Q: What is the target, and where does the binder sit?

A: It is a beta-lactamase hydrolase-like protein phosphatase-like domain-containing protein, possibly just one domain of it. The binder, a nanobody, sits on a mostly helical surface that includes the C-terminal helix. All structures here, and every gain, loss or neutral result, are computed rather than measured.

Q: The target sequence is: MHARPVTEHYHVTGQLKPQDMAEVASAGYKAVICMRPDGEGFFQPKFGDIEQAAKAAGLGCHYLPVGGNHSPITQAPKLKQILKETEGPVLAFCASGGRCANLYQLALQAG

The starting nanobody is: QVQLQESGGGLVQPGGSLRLSCAASGDISNVFSYGWYRQAPGHQRELVAVKFSNGFAAYTESVKGRFTISRDNARKMVYLQMNSLKPEDTAVYYCNARRRLSGSSGFGTESYWGQGTQVTVSS

The predicted pose of the binder on its target:
């Protein structure tokens, strides 16, 4: 996986698979956040499969979809709360990581 | 510290257009976002549009497709182009700038506000 830091404790990447969760945990992440709505892409893993694998690897796991009927403005405060509640680095993913990085900027605005 | 001064408000008929301007001055080197908020009587101040230094812009749903936020960095100006105005757009509009606080936890920011400009959409 090719994670990019937005901050020391918030990193972003493209689409993850259930089989990636052990690597994510071994890299020291405490939680993953899925920001890609189910059904957006062809052959996209379902969030339920990501969640099951993340829990088996000892990771926190959050579904925070952005796009479609999920406005970034509505979702940004939820990201802020997840990051406040998580003690350690978090890995967020969507198709490419771009939405995840932009949502963080908007979370700074939500104050 | 950052100082903001809005202009361009006024009275306009439904369907009309206005362009709001915001002049920014002071220590703006660490400003990561400029935005427009509005407040109607009896309502909380709400975000209308925000633009980040990386170029990302976000709009509240009720103004999407009608309003455009833009920046002129050389002139230190922020604009809100408001088209297809509706009576529900009537409010005081405030320019906002945010800086990251040094040494704060991950979400520490400092907001600066203008004094507001009234926009009234009425037949």
């Amino acid at each position: 996986m090719h994670a990019r830091p937005v901050t020391e404790h918030y990193h972003v990447t493209g689409q993850l698979k259930p089989q990636d969760m052990a690597e994510v945990a071994s890299a020291g992440y405490k939680a993953v956040i899925c920001m890609r709505p189910d059904g957006e892409g062809f052959f996209q893993p379902k969030f339920g499969d990501i969640e099951q694998a993340a829990k088996a690897a000892g990771l926190g796991c959050h579904y925070l979809p952005v796009g479609g009927n999920h406005s970034p403005i509505t979702q940004a405060p939820k990201l802020k709360q997840i990051l406040k509640e998580t003690e350690g680095p978090v890995l967020a993913f969507c198709a490419s990581g771009g939405r995840c990085a932009n949502l963080y900027q908007l979370a700074l605005q939500a104050g | 510290q950052v100082q903001l001064q809005e202009s361009g408000g006024g009275l306009v008929q439904p369907g009309g257009s206005l362009r709001l301007s915001c002049a920014a001055s002071g220590d703006i080197s660490n400003v990561f976002s400029y935005g427009w908020y509005r407040q109607a009587p009896g309502h909380q101040r709400e975000l209308v549009a925000v633009k980040f230094s990386n170029g990302f812009a976000a709009y509240t749903e009720s103004v999407k497709g009608r309003f455009t936020i833009s920046r002129d960095n050389a002139r230190k100006m922020v604009y809100l182009q408001m088209n297809s105005l509706k009576p529900e757009d009537t409010a005081v509009y405030y320019c906002n700038a945010r800086r990251r606080l040094s040494g704060s936890s991950g979400f520490g920011t400092e907001s600066y506000w203008g004094q507001g400009t009234q926009v009234t959409v009425s037949s």

How do they meet?

A: Numbering runs sequentially along each chain, without an antibody scheme. The binder's CDR3 covers target Lys80, Leu83, Tyr104, Ala107 and Leu108, while CDR2 lies against Ile73, Asn102, Gln105 and Leu106. Several binder residues converge on target Gln109. Each variant is compared with its parent, the best design so far.

Q: In CDR3, Ser105 has no steady contact, while Phe107 rests on target Lys80, Leu83, Tyr104, Ala107 and Leu108. Does Ser105Glu with Phe107Trp weaken or strengthen the association?

A: It is predicted to strengthen it, and this variant becomes the parent. Trp107 keeps those neighbours and adds target Lys84; Glu105 makes no steady contact, and binder Asn96 loses its hydrogen bond to Gln109. The larger ring may cover the patch better, though the substitutions are not separated here.

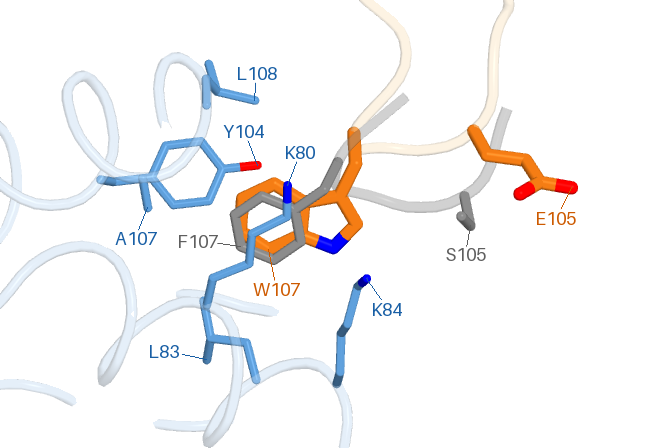
Phe107Trp and Ser105Glu with target Lys80, Leu83, Lys84, Tyr104 and Leu108, with old side chains gray, new ones orange and target residues blue. Throughout, dashed lines are the polar contacts of just the one model drawn; the discussion ignores those that don't recur across predictions.

Q: Binder Asn54 hydrogen-bonds to target Asn102, Ala58 touches Ile73 and Leu106, and Arg98 lies against Gln109, bonding to its backbone. Suppose Asn54Thr, Ala58Phe and Arg98Lys were present. Would this be a poorer binder?

A: Yes, a far poorer one by prediction, with no reliable placement on the target. Phenylalanine might crowd the space alanine occupied, but any of the three could contribute.

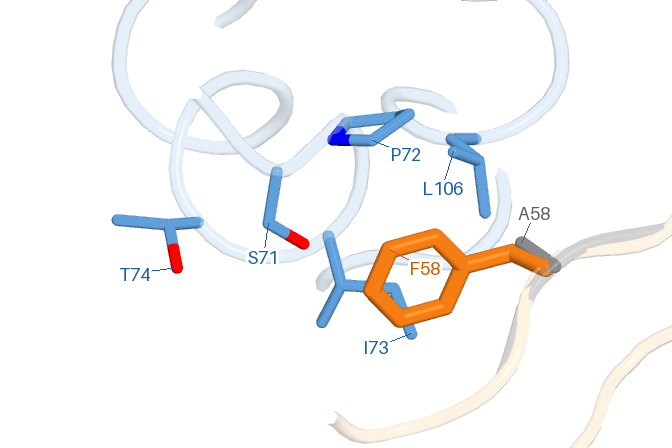
Ala58Phe, overlaid on the parent's pose, with target Pro72, Ile73 and Leu106.

Q: Binder Phe56 contacts target Asn102 and Leu106, Trp107 covers the Leu83 and Tyr104 patch, and Thr109 grazes Leu108. Do Phe56Lys, Trp107Met and Thr109Tyr hurt binding?

A: Yes, predicted binding falls sharply, and no dependable complex emerges. Losing two aromatic contacts while adding bulk beside Leu108 could explain it.

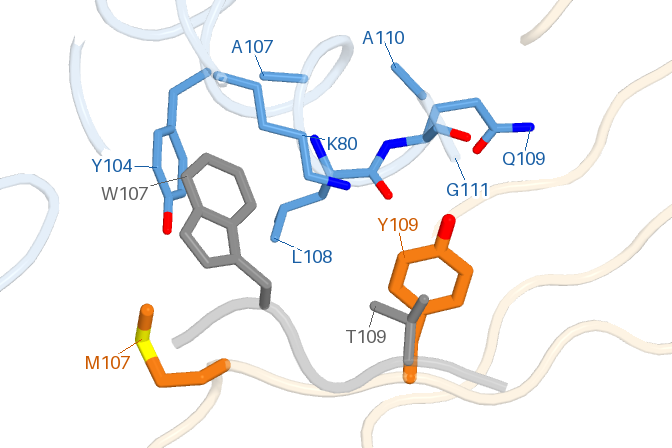
Trp107Met and Thr109Tyr, overlaid on the parent's pose, with target Lys80, Tyr104 and Leu108.

Q: With Trp107 on that patch and Thr109 just reaching target Leu108, does Trp107Phe with Thr109Tyr weaken or strengthen the association?

A: It weakens it greatly in the prediction, leaving the binder's position uncertain. The starting design accommodated phenylalanine, so suspicion falls on the tyrosine or the combination.

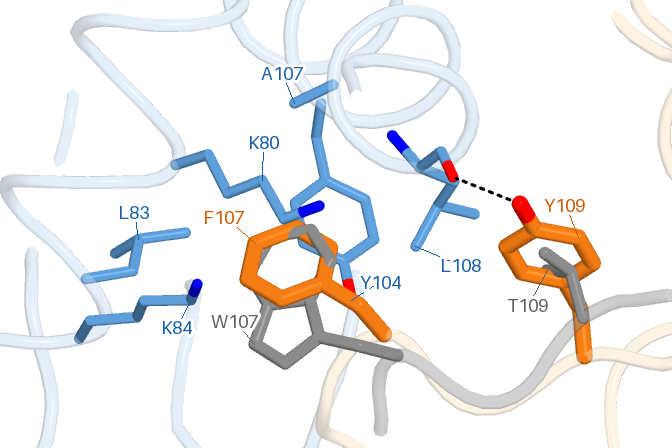
Trp107Phe and Thr109Tyr with target Lys80, Leu83, Tyr104 and Leu108.

Q: Binder Asn54 bonds to target Asn102 and Arg98 to the Gln109 backbone, while Ala57 has no steady contact. Would Asn54Thr, Ala57Thr and Arg98Lys make a poorer binder?

A: No, a better one is predicted, and it becomes the parent. Neither threonine steadily touches the target, and Lys98 lies against Gln109 without the hydrogen bond. Binder Phe32 gains contact with Gln109 and Thr109 settles on Leu108, while Ser33 loses its bond to Gln109. Better packing may outweigh the lost bonds, but no single substitution can be credited.

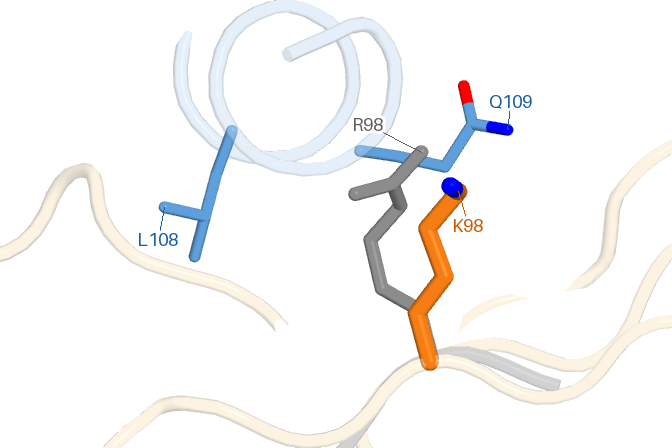
Arg98Lys with target Leu108 and Gln109.

Q: Trp107 touches target Lys80, Leu83, Lys84, Tyr104, Ala107 and Leu108. Does Trp107Phe alone hurt binding?

A: Yes, it hurts predicted binding. Phenylalanine keeps every neighbour except Lys84, which suggests that tryptophan's broader surface matters. The loss is milder than when Thr109Tyr accompanied it on the earlier parent.

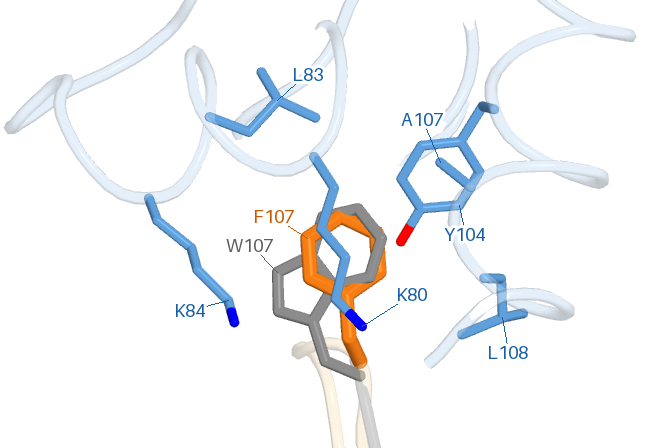
Trp107Phe with target Lys80, Leu83, Lys84, Tyr104 and Leu108.

Q: Ser53, in CDR2, has no steady target contact. Does Ser53Thr weaken or strengthen the association?

A: The modelled association strengthens, so this is the new parent. Thr53 makes no steady contact either, so contacts do not explain the gain. Its branched side chain might steady the loop.

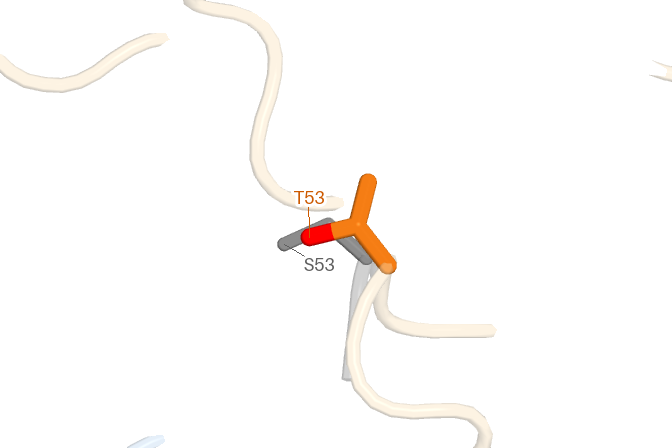
Ser53Thr, with no target residue near enough to be drawn.

Q: Binder Phe52 rests on target Gln105, Leu106 and Gln109, and Phe56 on Asn102. Arg100 bonds to Tyr104 and touches Leu108. Suppose Phe52Ile, Phe56Tyr and Arg100Ala were present. Would binding be poorer?

A: Yes, it is expected to be much poorer, with no trustworthy pose. Isoleucine lacks the flat ring and alanine cannot make arginine's hydrogen bond, so two contacts along the helix may fail together.

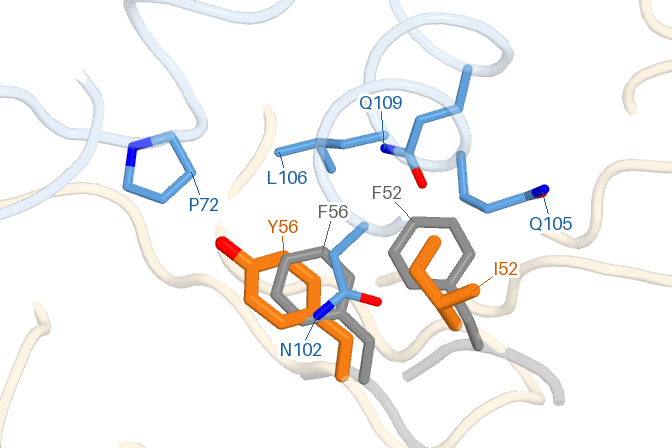
Phe52Ile and Phe56Tyr with target Asn102, Gln105, Leu106 and Gln109.

Q: Ala58 sits against target Ile73 and Leu106. Does Ala58Phe alone hurt binding?

A: Yes, computed binding drops. The ring adds target Pro72, and binder Phe56 reaches Leu106, but Leu47 loses Ile73 and Val50 loses Gln109. The extra bulk seems to prop its neighbours away from the target.

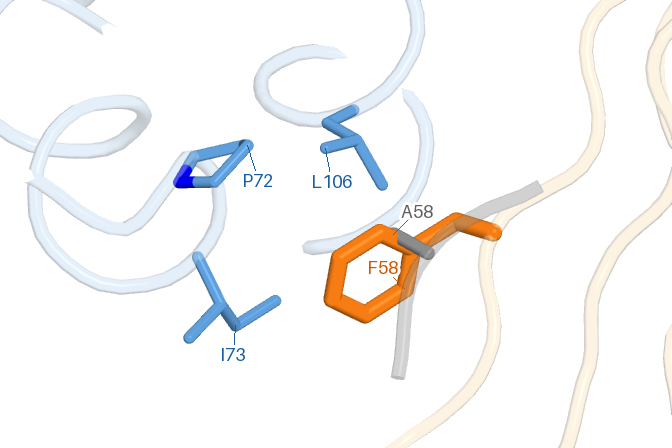
Ala58Phe with target Pro72, Ile73 and Leu106.

Q: Phe56 leans on target Asn102. Does Phe56Tyr weaken or strengthen the association?

A: Neither, by prediction, and the parent stays. Tyrosine keeps the Asn102 contact, although binder Leu47 and Ala58 lose Ile73. The shared ring apparently suffices, with no benefit from the hydroxyl.

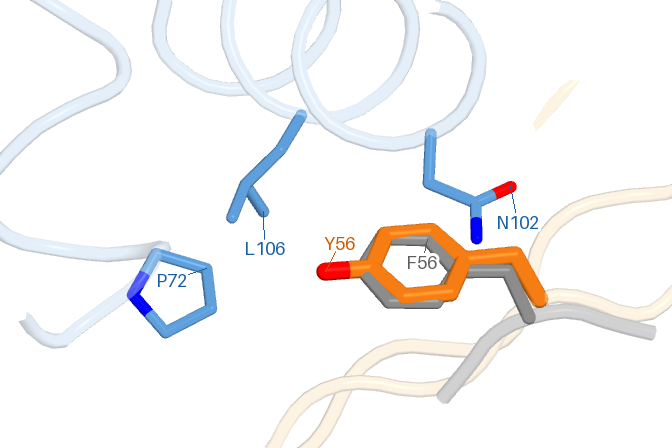
Phe56Tyr with target Pro72, Asn102 and Leu106.

Q: Binder Phe32 contacts target Leu108 and Gln109, Ser33 brushes Gln109, and Phe56 meets Asn102. Would Phe32Ala, Ser33Asp and Phe56Val make a poorer binder?

A: Yes, a far poorer one in the prediction, without a credible docking position. Two rings disappear and a charge arrives near Gln109; their effects cannot be told apart here.

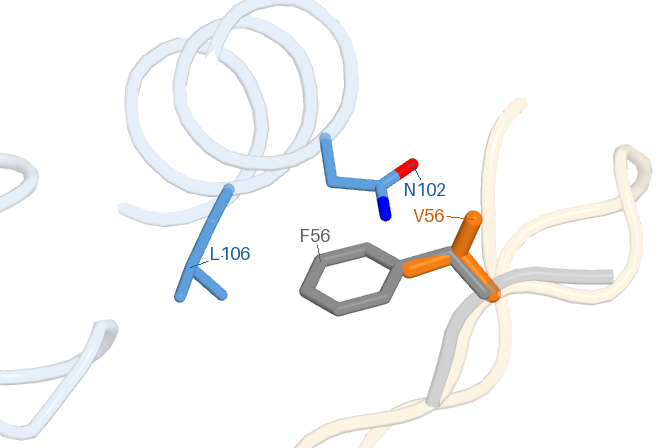
Phe56Val, overlaid on the parent's pose, with target Asn102 and Leu106.

Q: In this parent, Trp107 covers target Lys80, Leu83, Tyr104, Ala107 and Leu108. Does Trp107Glu hurt binding?

A: Yes, predicted binding suffers badly, and no reliable pose remains. Despite the nearby lysine, this patch seems to need broad nonpolar cover, which a carboxylate cannot supply.

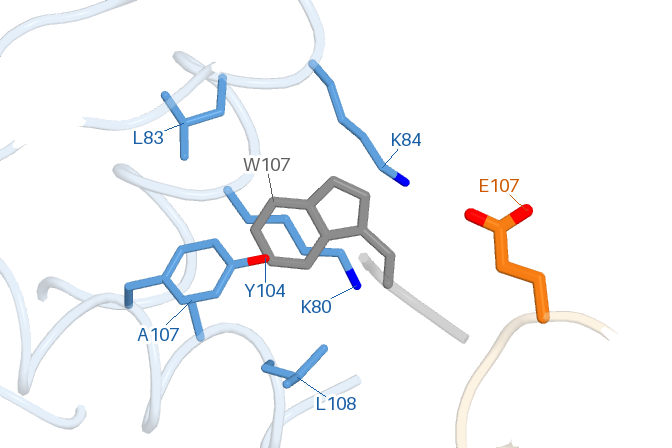
Trp107Glu, overlaid on the parent's pose, with target Lys80, Leu83, Tyr104 and Leu108.

Q: Ser33, in CDR1, only skims target Gln109. Does Ser33Met weaken or strengthen the association?

A: A large weakening is predicted, with the binder's placement unresolved. Even a light contact can occupy a tight space, and methionine may be too long for this one.

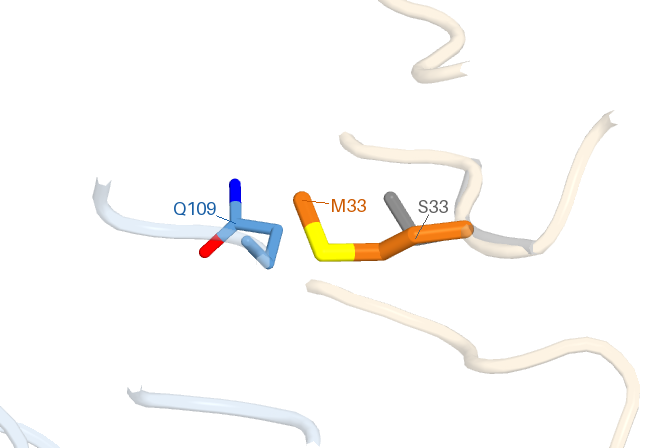
Ser33Met, overlaid on the parent's pose, with target Gln109.

Q: Suppose that same serine beside Gln109 underwent Ser33Asp instead. Would this be a poorer binder?

A: Yes, a much poorer one is expected, again without a dependable pose. Both replacements are larger than serine, suggesting limited room, and burying a charge could add to the cost. This substitution alone could account for the earlier loss with Phe32Ala and Phe56Val.

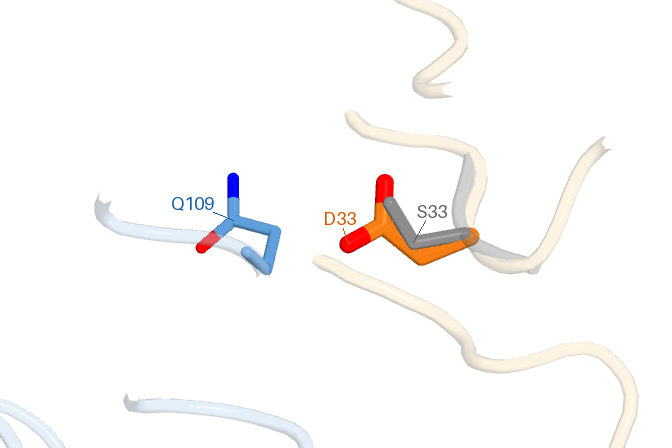
Ser33Asp, overlaid on the parent's pose, with target Gln109.

Q: Phe56 touches target Asn102, while Arg100 bonds to Tyr104 and lies on Leu108. Do Phe56Val and Arg100Met hurt binding?

A: Yes, modelled binding falls steeply, and no convincing complex forms. Valine removes the ring and methionine the hydrogen-bonding tip; either loss could be responsible.

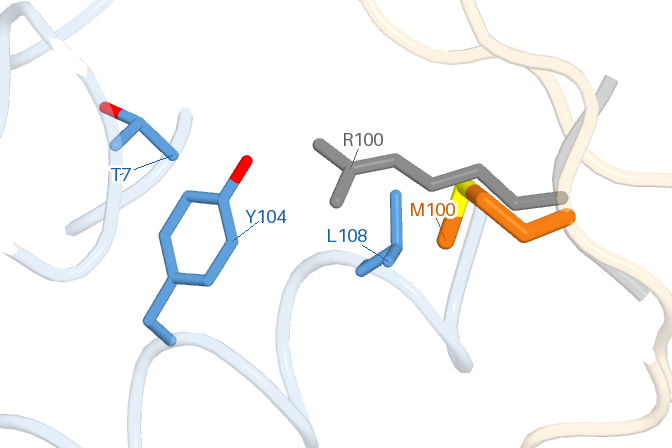
Arg100Met, overlaid on the parent's pose, with target Thr7, Tyr104 and Leu108.

Q: Binder Val50 rests on target Gln109, and Gly106 grazes Tyr104 and Leu108. Does Val50Pro with Gly106Leu weaken or strengthen the association?

A: It is predicted to weaken it greatly. Pro50 only brushes Ile73, Leu106 and Gln109, and binder Tyr37 loses its bond to Gln109. Leu106 of the binder takes over target Leu83 and Tyr104 from Trp107. New contacts from binder Ser33, Phe56 and Glu105 do not compensate. Leucine may displace the tryptophan, while proline may distort its strand.

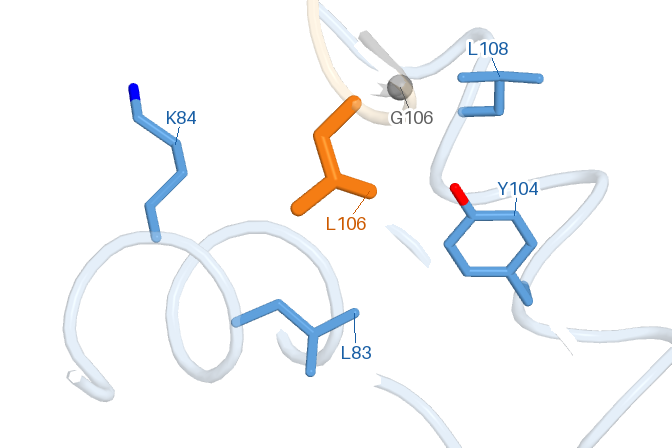
Gly106Leu with target Leu83, Lys84, Tyr104 and Leu108.

Q: Starting again from Gly106, lightly against target Tyr104 and Leu108, would Gly106Tyr make a poorer binder?

A: Yes, a poorer one by prediction. The tyrosine finds no steady contact. Glycine may permit a close approach or a backbone turn that larger residues disfavor.

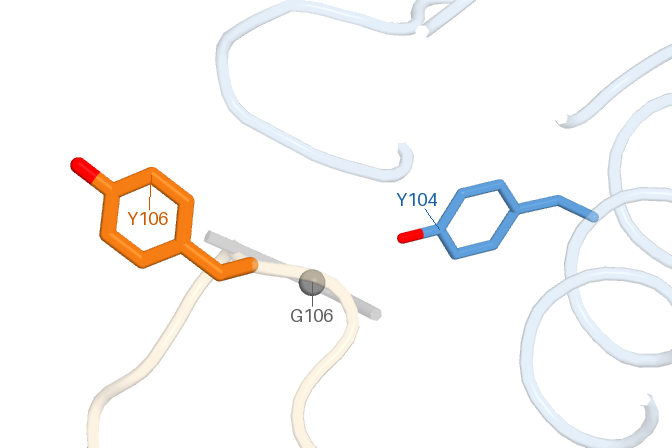
Gly106Tyr with target Tyr104.

Q: Which design is best overall?

A: The Ser53Thr variant, which also carries Asn54Thr, Ala57Thr, Arg98Lys, Ser105Glu and Phe107Trp. It is predicted to bind far better than the starting design, with moderate confidence in its interface.

Its sequence is: QVQLQESGGGLVQPGGSLRLSCAASGDISNVFSYGWYRQAPGHQRELVAVKFTTGFTAYTESVKGRFTISRDNARKMVYLQMNSLKPEDTAVYYCNAKRRLSGSEGWGTESYWGQGTQVTVSS

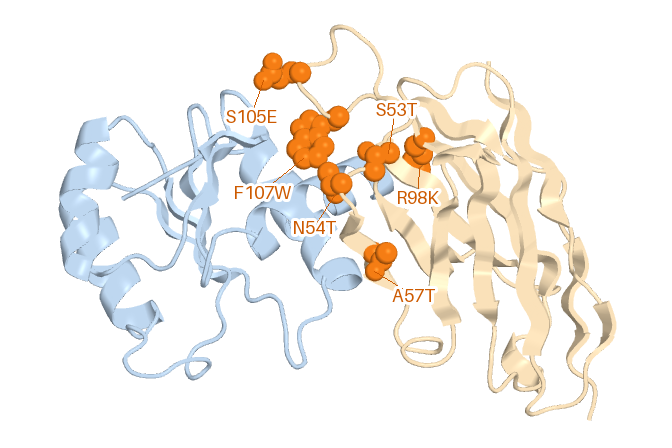
The final complex, with the target pale blue, the binder pale orange and side chains that differ from the start as orange spheres.

Q: What does this target want from a binder?

A: The predictions favor a large aromatic at binder position 107, tryptophan over phenylalanine, covering target Lys80, Leu83, Tyr104, Ala107 and Leu108. Target Gln109 is enclosed by binder Phe32, Val50 and Phe52, with hydrogen bonds from Tyr37 and, in the final model, Lys98. Arg100 bonds to target Tyr104, and either phenylalanine or tyrosine at 56 suits Asn102. The case for keeping Phe32, Val50, Phe52 and Arg100 rests on their contacts and on combined substitutions only.

The predictions also favor small residues at binder Ser33, Ala58 and Gly106, and threonine at 53, away from direct contact. They argue against glutamate at 107, added bulk or negative charge at 33 and, less certainly, tyrosine in place of Thr109.